Biochemist: How does a small protein grip a surface that mixes greasy side chains, exposed backbone and scattered charges, when every polar group it buries must give up water? That is the problem posed by Redox-active disulfide protein 1 from Methanococcales.

The target is: MLIEVFTSPMCPHCPAAKKVVEDVVGKLSCDDIEVKYIDVTEDPGSVDKYSIMAVPTIVVDGEVAFVGAPSKEQFENYLREKLNR

The starting minibinder, of 92 residues, is: GPAERFFARFSGPIGAPRVLARRLREEGVLDPDLSEEETREYVYELFEEAIEQDPNYEEWMRELESNDARAARRFFDSISRRMIRIARRRLQ

Predicted complex (target, then binder):
Amino acid sequence: MLIEVFTSPMCPHCPAAKKVVEDVVGKLSCDDIEVKYIDVTEDPGSVDKYSIMAVPTIVVDGEVAFVGAPSKEQFENYLREKLNR
Amino acid sequence: GPAERFFARFSGPIGAPRVLARRLREEGVLDPDLSEEETREYVYELFEEAIEQDPNYEEWMRELESNDARAARRFFDSISRRMIRIARRRLQ
């Protein structure tokens, strides 16, 4: 499973999104989860690929899952459903 | 105002002007001779105006609070249509 977290410099809600992702992934203790942080100012190709129009945006296995910083509960429920847990 | 509240919650990525500019070009409402910097500035100007004029702004902001990707897609589709209408009026 690949989690891509789109951020930018000076993004006020991006730290919250980063913390949610790290806390939930750490809680699930799943060996096959990779997390990448993508700065939209440095990677226009990924922005075009997913039509990223705002940050933070969280993409999971190539599907846009959240636009904005989800709660831990929202993100955990999403991942458990994707992992059939 | 509405635009300031939107940008307090979301930082538009550099890619938002790219995606929105492409839609404007497809509709024939973007000057093809603008530089990238001029295009970016114009797209942001249209986006701000579209948000400021949107009578459903408060409802959009409530829907976006869910962080749901489908709600965000609906919002951006709606706002881009308004941007196109504004840009067409400017050409008249």
């Amino acid at each position: 499973m690949l989690i891509e977290v789109f951020t930018s410099p000076m993004c006020p809600h991006c730290p919250a999104a980063k913390k949610v992702v790290e806390d939930v992934v750490g809680k699930l203790s799943c060996d096959d989860i990779e997390v990448k942080y993508i700065d939209v100012t440095e990677d226009p190709g990924s922005v075009d690929k997913y039509s990223i129009m705002a940050v933070p945006t969280i993409v999971v296995d190539g599907e846009v899952a959240f636009v904005g910083a989800p709660s831990k509960e929202q993100f955990e429920n999403y991942l458990r459903e994707k992992l059939n847990r | 105002g509405p635009a300031e509240r939107f940008f307090a919650r979301f930082s538009g990525p550099i890619g938002a002007p790219r995606v929105l500019a492409r839609r404007l070009r497809e509709e024939g409402v973007l000057d093809p001779d603008l530089s990238e910097e001029e295009t970016r500035e114009y797209v942001y100007e249209l986006f701000e105006e579209a948000i400021e004029q949107d009578p459903n702004y408060e409802e959009w902001m409530r829907e976006l609070e869910s962080n749901d990707a489908r709600a965000a897609r609906r919002f951006f589709d709606s706002i881009s249509r308004r941007m196109i209408r504004i840009a067409r009026r400017r050409l008249q």

Structural biologist: All the structures and binding effects here are computed, not measured, and reflect how a prediction model judges the interface. Each variant is compared with the template, the best binder so far.

Biochemist: What comes of changing the binder's valine 19 to aspartate and alanine 72 to methionine?

Structural biologist: Computed binding goes down. Val19 rests against target Ser51 and Met53, and Ala72 against target Val67, but the variant cannot be placed reliably. A charge beside methionine may be costly, though either substitution could be responsible.

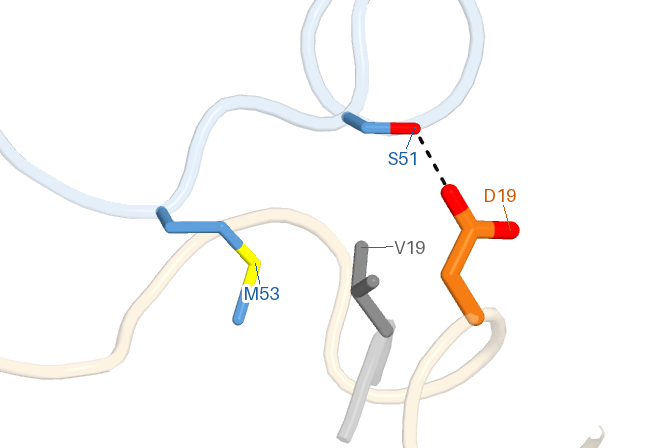
Valine 19 to aspartate, with the old side chain gray, the new one orange, and target Ser51 and Met53 blue. Only one of the repeated predictions is pictured each time, with dashes for its possible hydrogen bonds; the text goes by what most predictions agree on, which may be fewer bonds.

Biochemist: And proline 13 to phenylalanine with asparagine 67 to glycine?

Structural biologist: That ranks far worse, with no dependable pose. Pro13 only grazes the target, whereas Asn67 hydrogen-bonds to target Gln74 and the backbone of target Val67 and Ala69. Disturbing that network is the likelier cause.

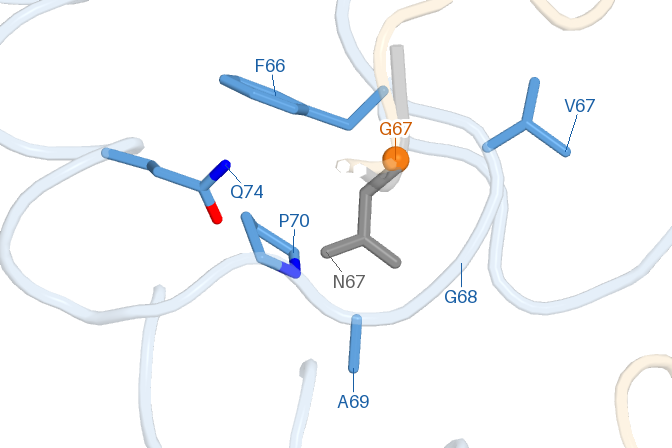
Asparagine 67 to glycine, near target Val67, Ala69 and Gln74.

Biochemist: What about arginine 9 to lysine and proline 13 to alanine?

Structural biologist: The pair is predicted to be harmless, without displacing the template. Lys9 loosens the contact with target His13, Ala13 brushes target Ser8 instead of Met53, and Asn67 loses its bond to target Gln74. Neither original side chain appears essential here.

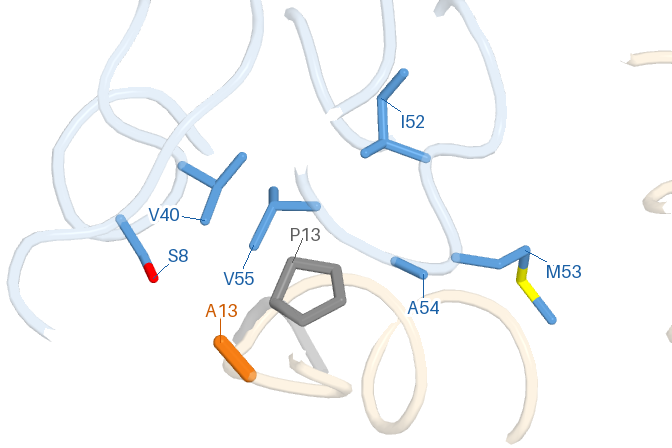
Proline 13 to alanine, near target Ser8 and Met53.

Biochemist: Proline 13 to glutamine, with alanine 72 to phenylalanine?

Structural biologist: This is expected to be a weaker binder. Gln13 reaches target Ala54, and Phe72 adds target Met53 and Ala54, but Leu20 leaves Met53 and Asn67 loses its bond to target Gln74. The added bulk may displace useful contacts.

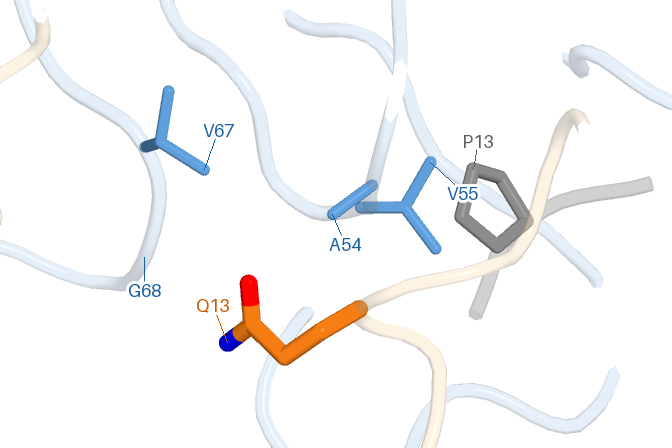
Proline 13 to glutamine near target Ala54, with the old binder overlaid on the new pose.

Biochemist: How do alanine 69 to isoleucine and alanine 72 to glycine fare?

Structural biologist: Computed binding drops sharply, and the pose is uncertain. These binder alanines lie against target Val64, Ala65 and Val67. Isoleucine may crowd that strand, while glycine removes a contacting methyl and may loosen the helix.

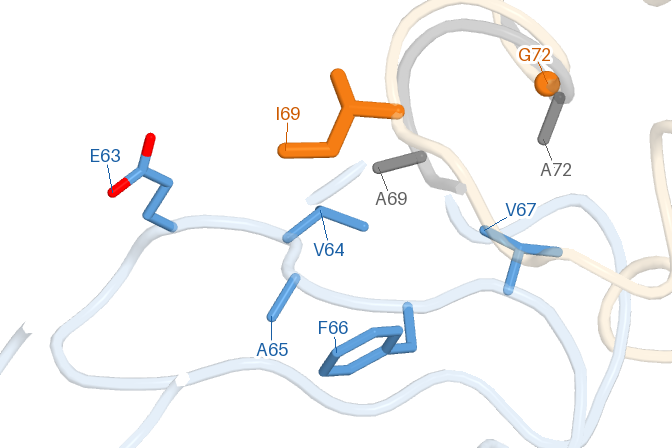
Alanine 69 to isoleucine and alanine 72 to glycine, overlaid on the earlier pose beside target Val64, Ala65 and Val67.

Biochemist: Leucine 64 to phenylalanine, plus asparagine 67 to leucine?

Structural biologist: It ranks worse and lacks a trustworthy pose. Leu64 has no lasting target contact, so suspicion falls on Leu67, whose side chain cannot form asparagine's hydrogen bonds.

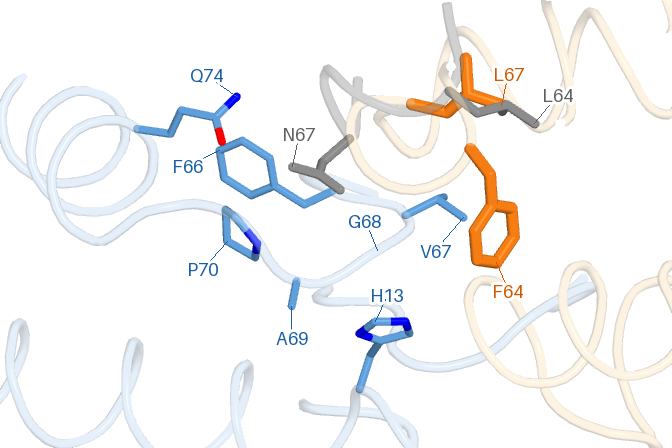
Asparagine 67 to leucine and leucine 64 to phenylalanine, overlaid on the earlier pose near target His13, Val67 and Gln74.

Biochemist: And alanine 16 to leucine with alanine 71 to valine?

Structural biologist: Computed binding goes up greatly, and this becomes the template. Leu16 keeps alanine's contact with target Met53, plausibly covering more of it, and binder Ile14 gains target Pro44. Position 71 stays off the interface, though its contribution cannot be excluded.

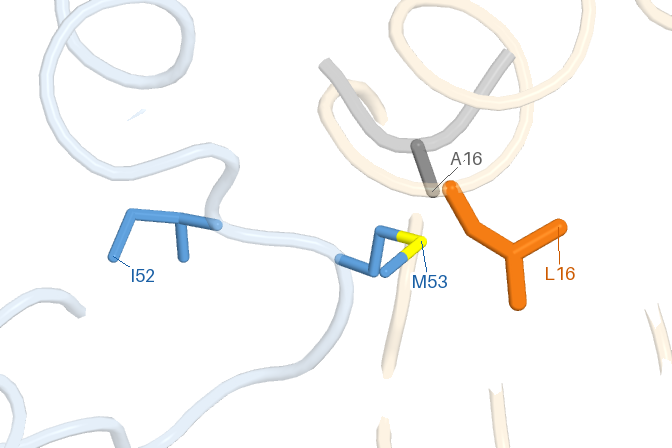
Alanine 16 to leucine, beside target Ile52 and Met53.

Biochemist: What of isoleucine 14 to leucine, leucine 16 to valine and phenylalanine 76 to leucine?

Structural biologist: Together they are predicted to be very harmful. Ile14 touches target Val40, Thr41, Pro44 and Val47; Leu14 keeps only Thr41. Val16 still meets target Met53, but position 76 loses both it and Ala54. Even conservative substitutions can evidently spoil a fit.

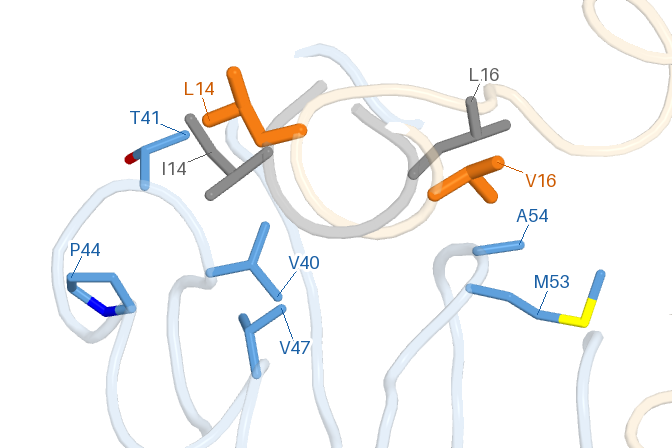
Isoleucine 14 to leucine and leucine 16 to valine, near target Thr41, Pro44 and Met53.

Biochemist: Phenylalanine 10 to tryptophan, asparagine 67 to tyrosine and alanine 69 to methionine?

Structural biologist: The variant ranks far worse and has no reliable placement. All three enlarge residues already against the target, including Phe10 on target Ala54 and Val67, so crowding is plausible.

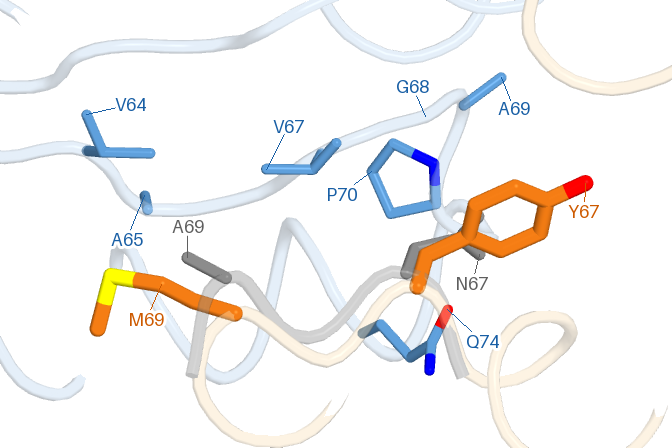
Asparagine 67 to tyrosine and alanine 69 to methionine, near target Val64, Val67 and Gln74.

Biochemist: How about alanine 8 to isoleucine and leucine 16 to methionine?

Structural biologist: Computed binding falls. Ile8 gains a backbone hydrogen bond to target His13 and Met16 stays on target Met53, but Ile14 loses target Pro44, which may outweigh the gain.

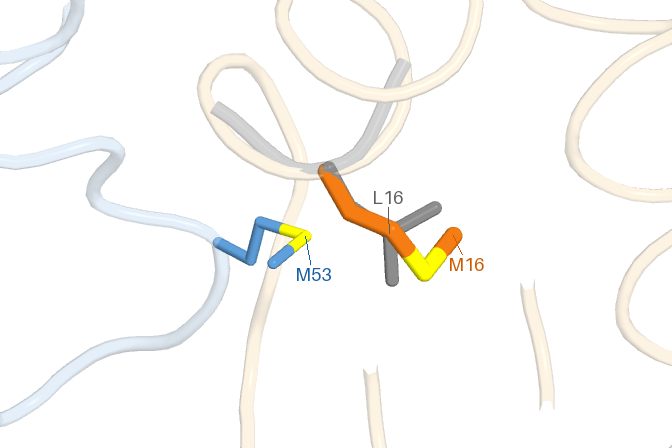
Leucine 16 to methionine, beside target Met53.

Biochemist: Leucine 16 to glutamine, with valine 19 to isoleucine?

Structural biologist: A much weaker binder is expected. Both positions keep target Met53 and add Val47, yet Ile14 loses target Val40, Thr41 and Pro44. Burying a polar amide among greasy groups may also carry a price.

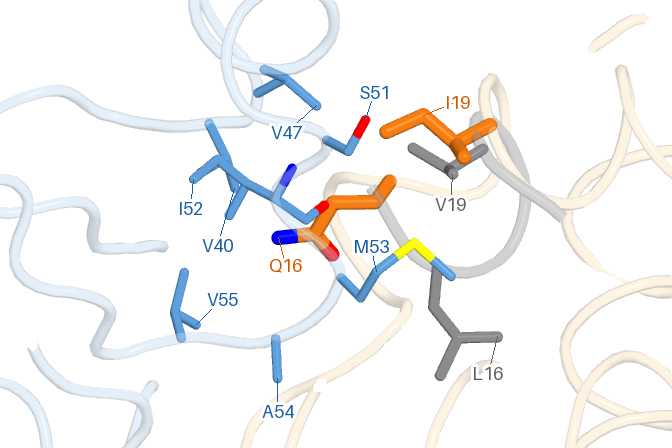
Valine 19 to isoleucine and leucine 16 to glutamine, near target Val47, Ser51 and Met53.

Biochemist: And glycine 15 to proline with tyrosine 44 to phenylalanine?

Structural biologist: That ranks better and becomes the template. Pro15, like the glycine, only skims the target, and binder position 44 makes no steady contact. The pose shifts: Glu4 meets target Met10, Pro13 meets target Val67, and Phe10's backbone bonds to target His13, while Ser11 releases target Val55. Proline may stiffen its helix, but neither substitution is isolated.

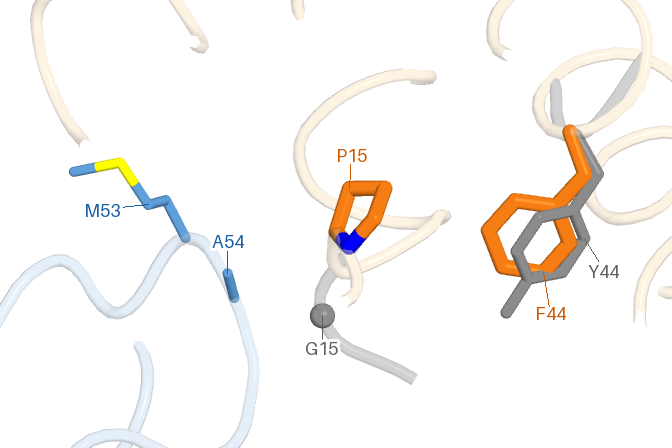
Glycine 15 to proline and tyrosine 44 to phenylalanine, with target Met53 and Ala54 and the old binder overlaid on the new pose.

Biochemist: Arginine 9 to glutamine and glutamine 53 to glutamate?

Structural biologist: Computed binding goes down steeply. Neither binder position holds the target before or after. Elsewhere, contacts with target Met10, Val47 and Phe66 give way to others, which hardly explains so large a drop.

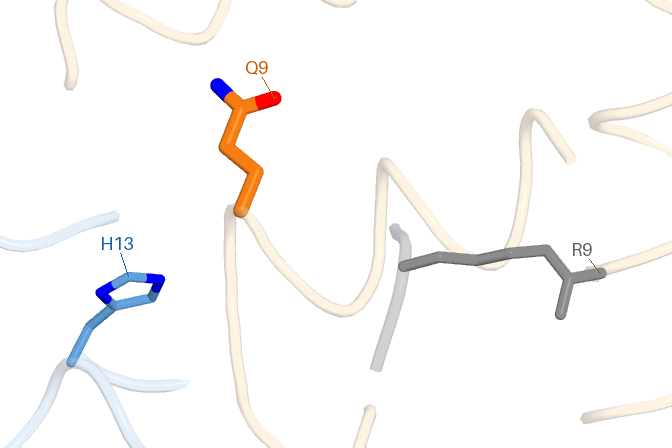
Arginine 9 to glutamine near target His13, with the old binder overlaid on the new pose.

Biochemist: What about serine 11 to glycine, isoleucine 14 to alanine and leucine 20 to methionine?

Structural biologist: The combination is predicted to be harmful. Met20 gains target Met53 in a shifted pose, but position 14 loses its packing against target Pro12 and its backbone bond to target Val55. Trimming Ile14 may be the cost.

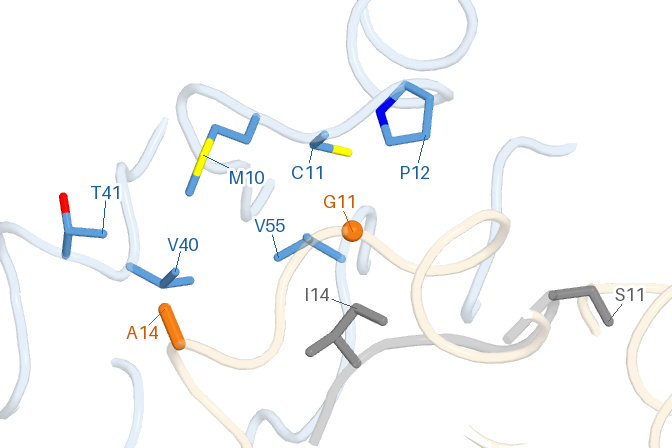
Isoleucine 14 to alanine and serine 11 to glycine near target Pro12 and Val55, with the old binder overlaid on the new pose.

Biochemist: Arginine 9 to glutamine, now with tyrosine 57 to phenylalanine?

Structural biologist: It ranks worse. Gln9 merely brushes target His13, and position 57 remains off the interface. The binder shifts, losing contacts with target Met10, Val47 and Phe66, but the cause is unclear.

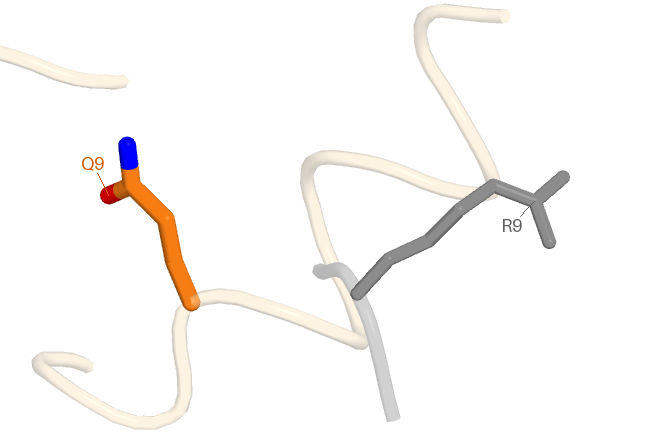
Arginine 9 to glutamine, with the old binder overlaid on the new pose.

Biochemist: And arginine 9 to glutamine with glycine 12 to threonine and isoleucine 14 to alanine?

Structural biologist: Computed binding declines. As the pose moves, Thr12 gains target Ala54, while Ala14 gives up target Pro12 and Val55. Both Gln9 and Ala14 appear in other losing variants, so blame is hard to assign.

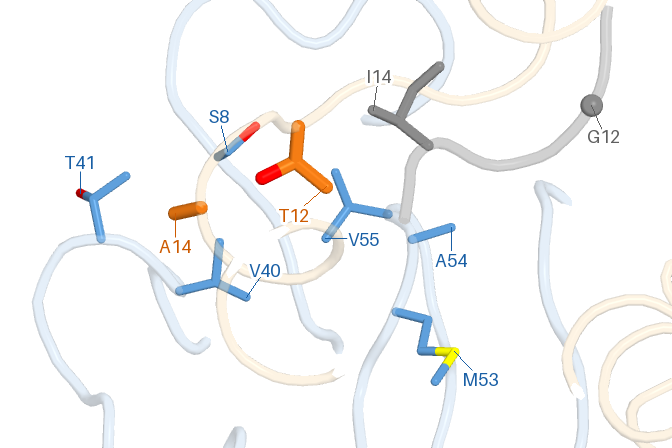
Isoleucine 14 to alanine and glycine 12 to threonine near target Thr41 and Ala54, with the old binder overlaid on the new pose.

Biochemist: Isoleucine 14 to tyrosine, plus asparagine 67 to glycine?

Structural biologist: This is expected to be a far weaker binder. Tyr14 trades target Pro12 and Val55 for Thr41 in an altered pose. Gly67 retains the backbone bond to target Val67 but loses Phe66, Gly68 and Gln74, suggesting that asparagine's side chain matters.

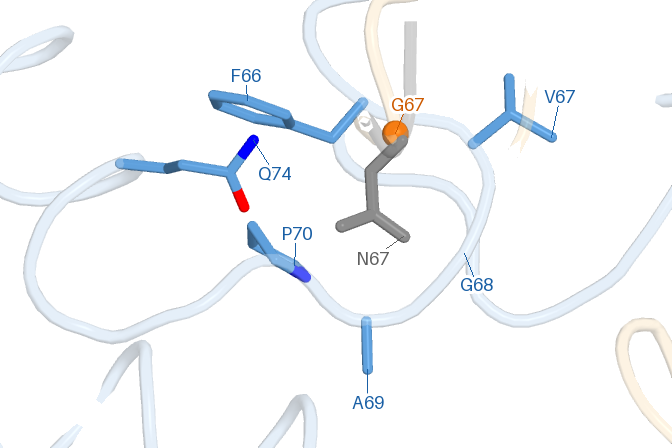
Asparagine 67 to glycine, near target Phe66, Val67 and Gln74.

Biochemist: How do glutamate 4 to isoleucine and glutamate 65 to leucine fare?

Structural biologist: They rank worse. Glu4 lies against target Met10 and Glu65 grazes target Gln74, while neither replacement finds a steady partner. The new greasy surface apparently buys nothing.

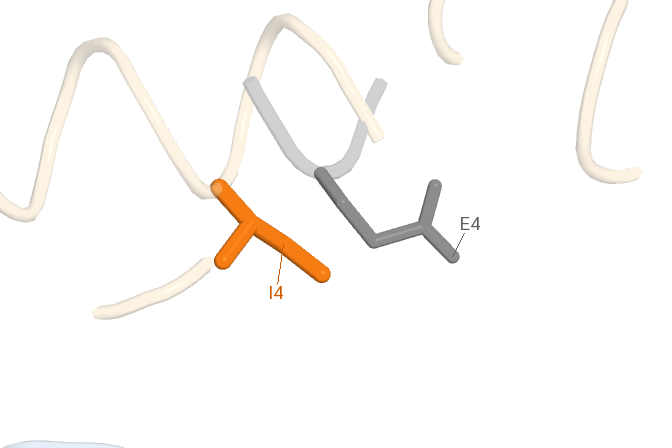
Glutamate 4 to isoleucine, with the old binder overlaid on the new pose.

Biochemist: What about serine 11 to glycine, proline 17 to leucine and leucine 20 to methionine?

Structural biologist: Computed binding goes up, making this the template. The pose shifts: Gly11's backbone bonds to target Ser8, Met20 reaches target Met53 where Leu20 did not, and Phe10's backbone bond moves from target His13 to Val55. Position 17 still has no steady contact. Gly11 and Met20 rank worse alongside Ala14, so keeping Ile14, adding Leu17, or both, seems to matter.

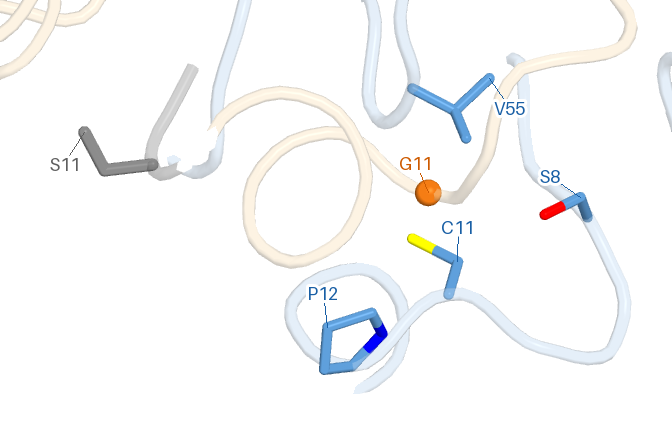
Serine 11 to glycine near target Ser8 and Val55, with the old binder overlaid on the new pose.

Biochemist: Which design is best overall?

Structural biologist: That one, which ranks far better than the start and has a confidently predicted interface. It carries Gly11, Pro15, Leu16, Leu17, Met20, Phe44 and Val71.

Its sequence is: GPAERFFARFGGPIPLLRVMARRLREEGVLDPDLSEEETREYVFELFEEAIEQDPNYEEWMRELESNDARVARRFFDSISRRMIRIARRRLQ

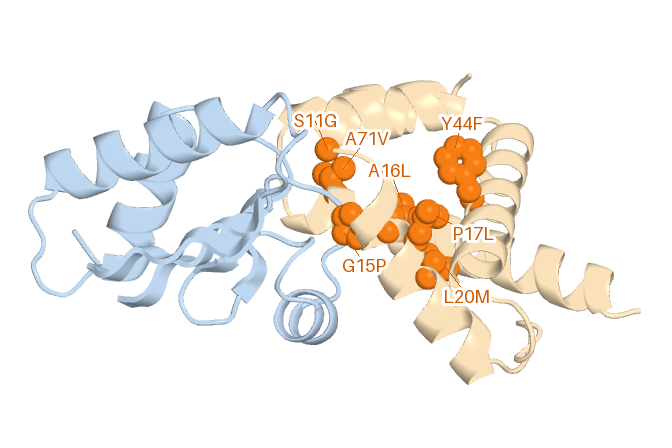
The final complex, with the target pale blue, the binder pale orange and side chains that differ from the start as orange spheres.

Biochemist: So what does this target want from a binder?

Structural biologist: The predictions favor a nonpolar cluster around target Met53, supplied by binder Pro15, Leu16, Val19, Met20 and Phe76, with Phe10 on target Ala54. They favor small side chains at binder positions 69 and 72, against the target's strand. Polar anchors complete the interface: Asn67 bonds to the target's backbone and Gln74, the backbones of Phe10 and Gly11 bond to target Val55 and Ser8, and Arg18 and Arg22 form salt bridges with target Asp48.

They disfavor variants that replace binder Asn67 or Ile14, put polar groups at 16 or 19, or add bulk at 69 or 72. Because the substitutions come in groups, each of these preferences remains an inference.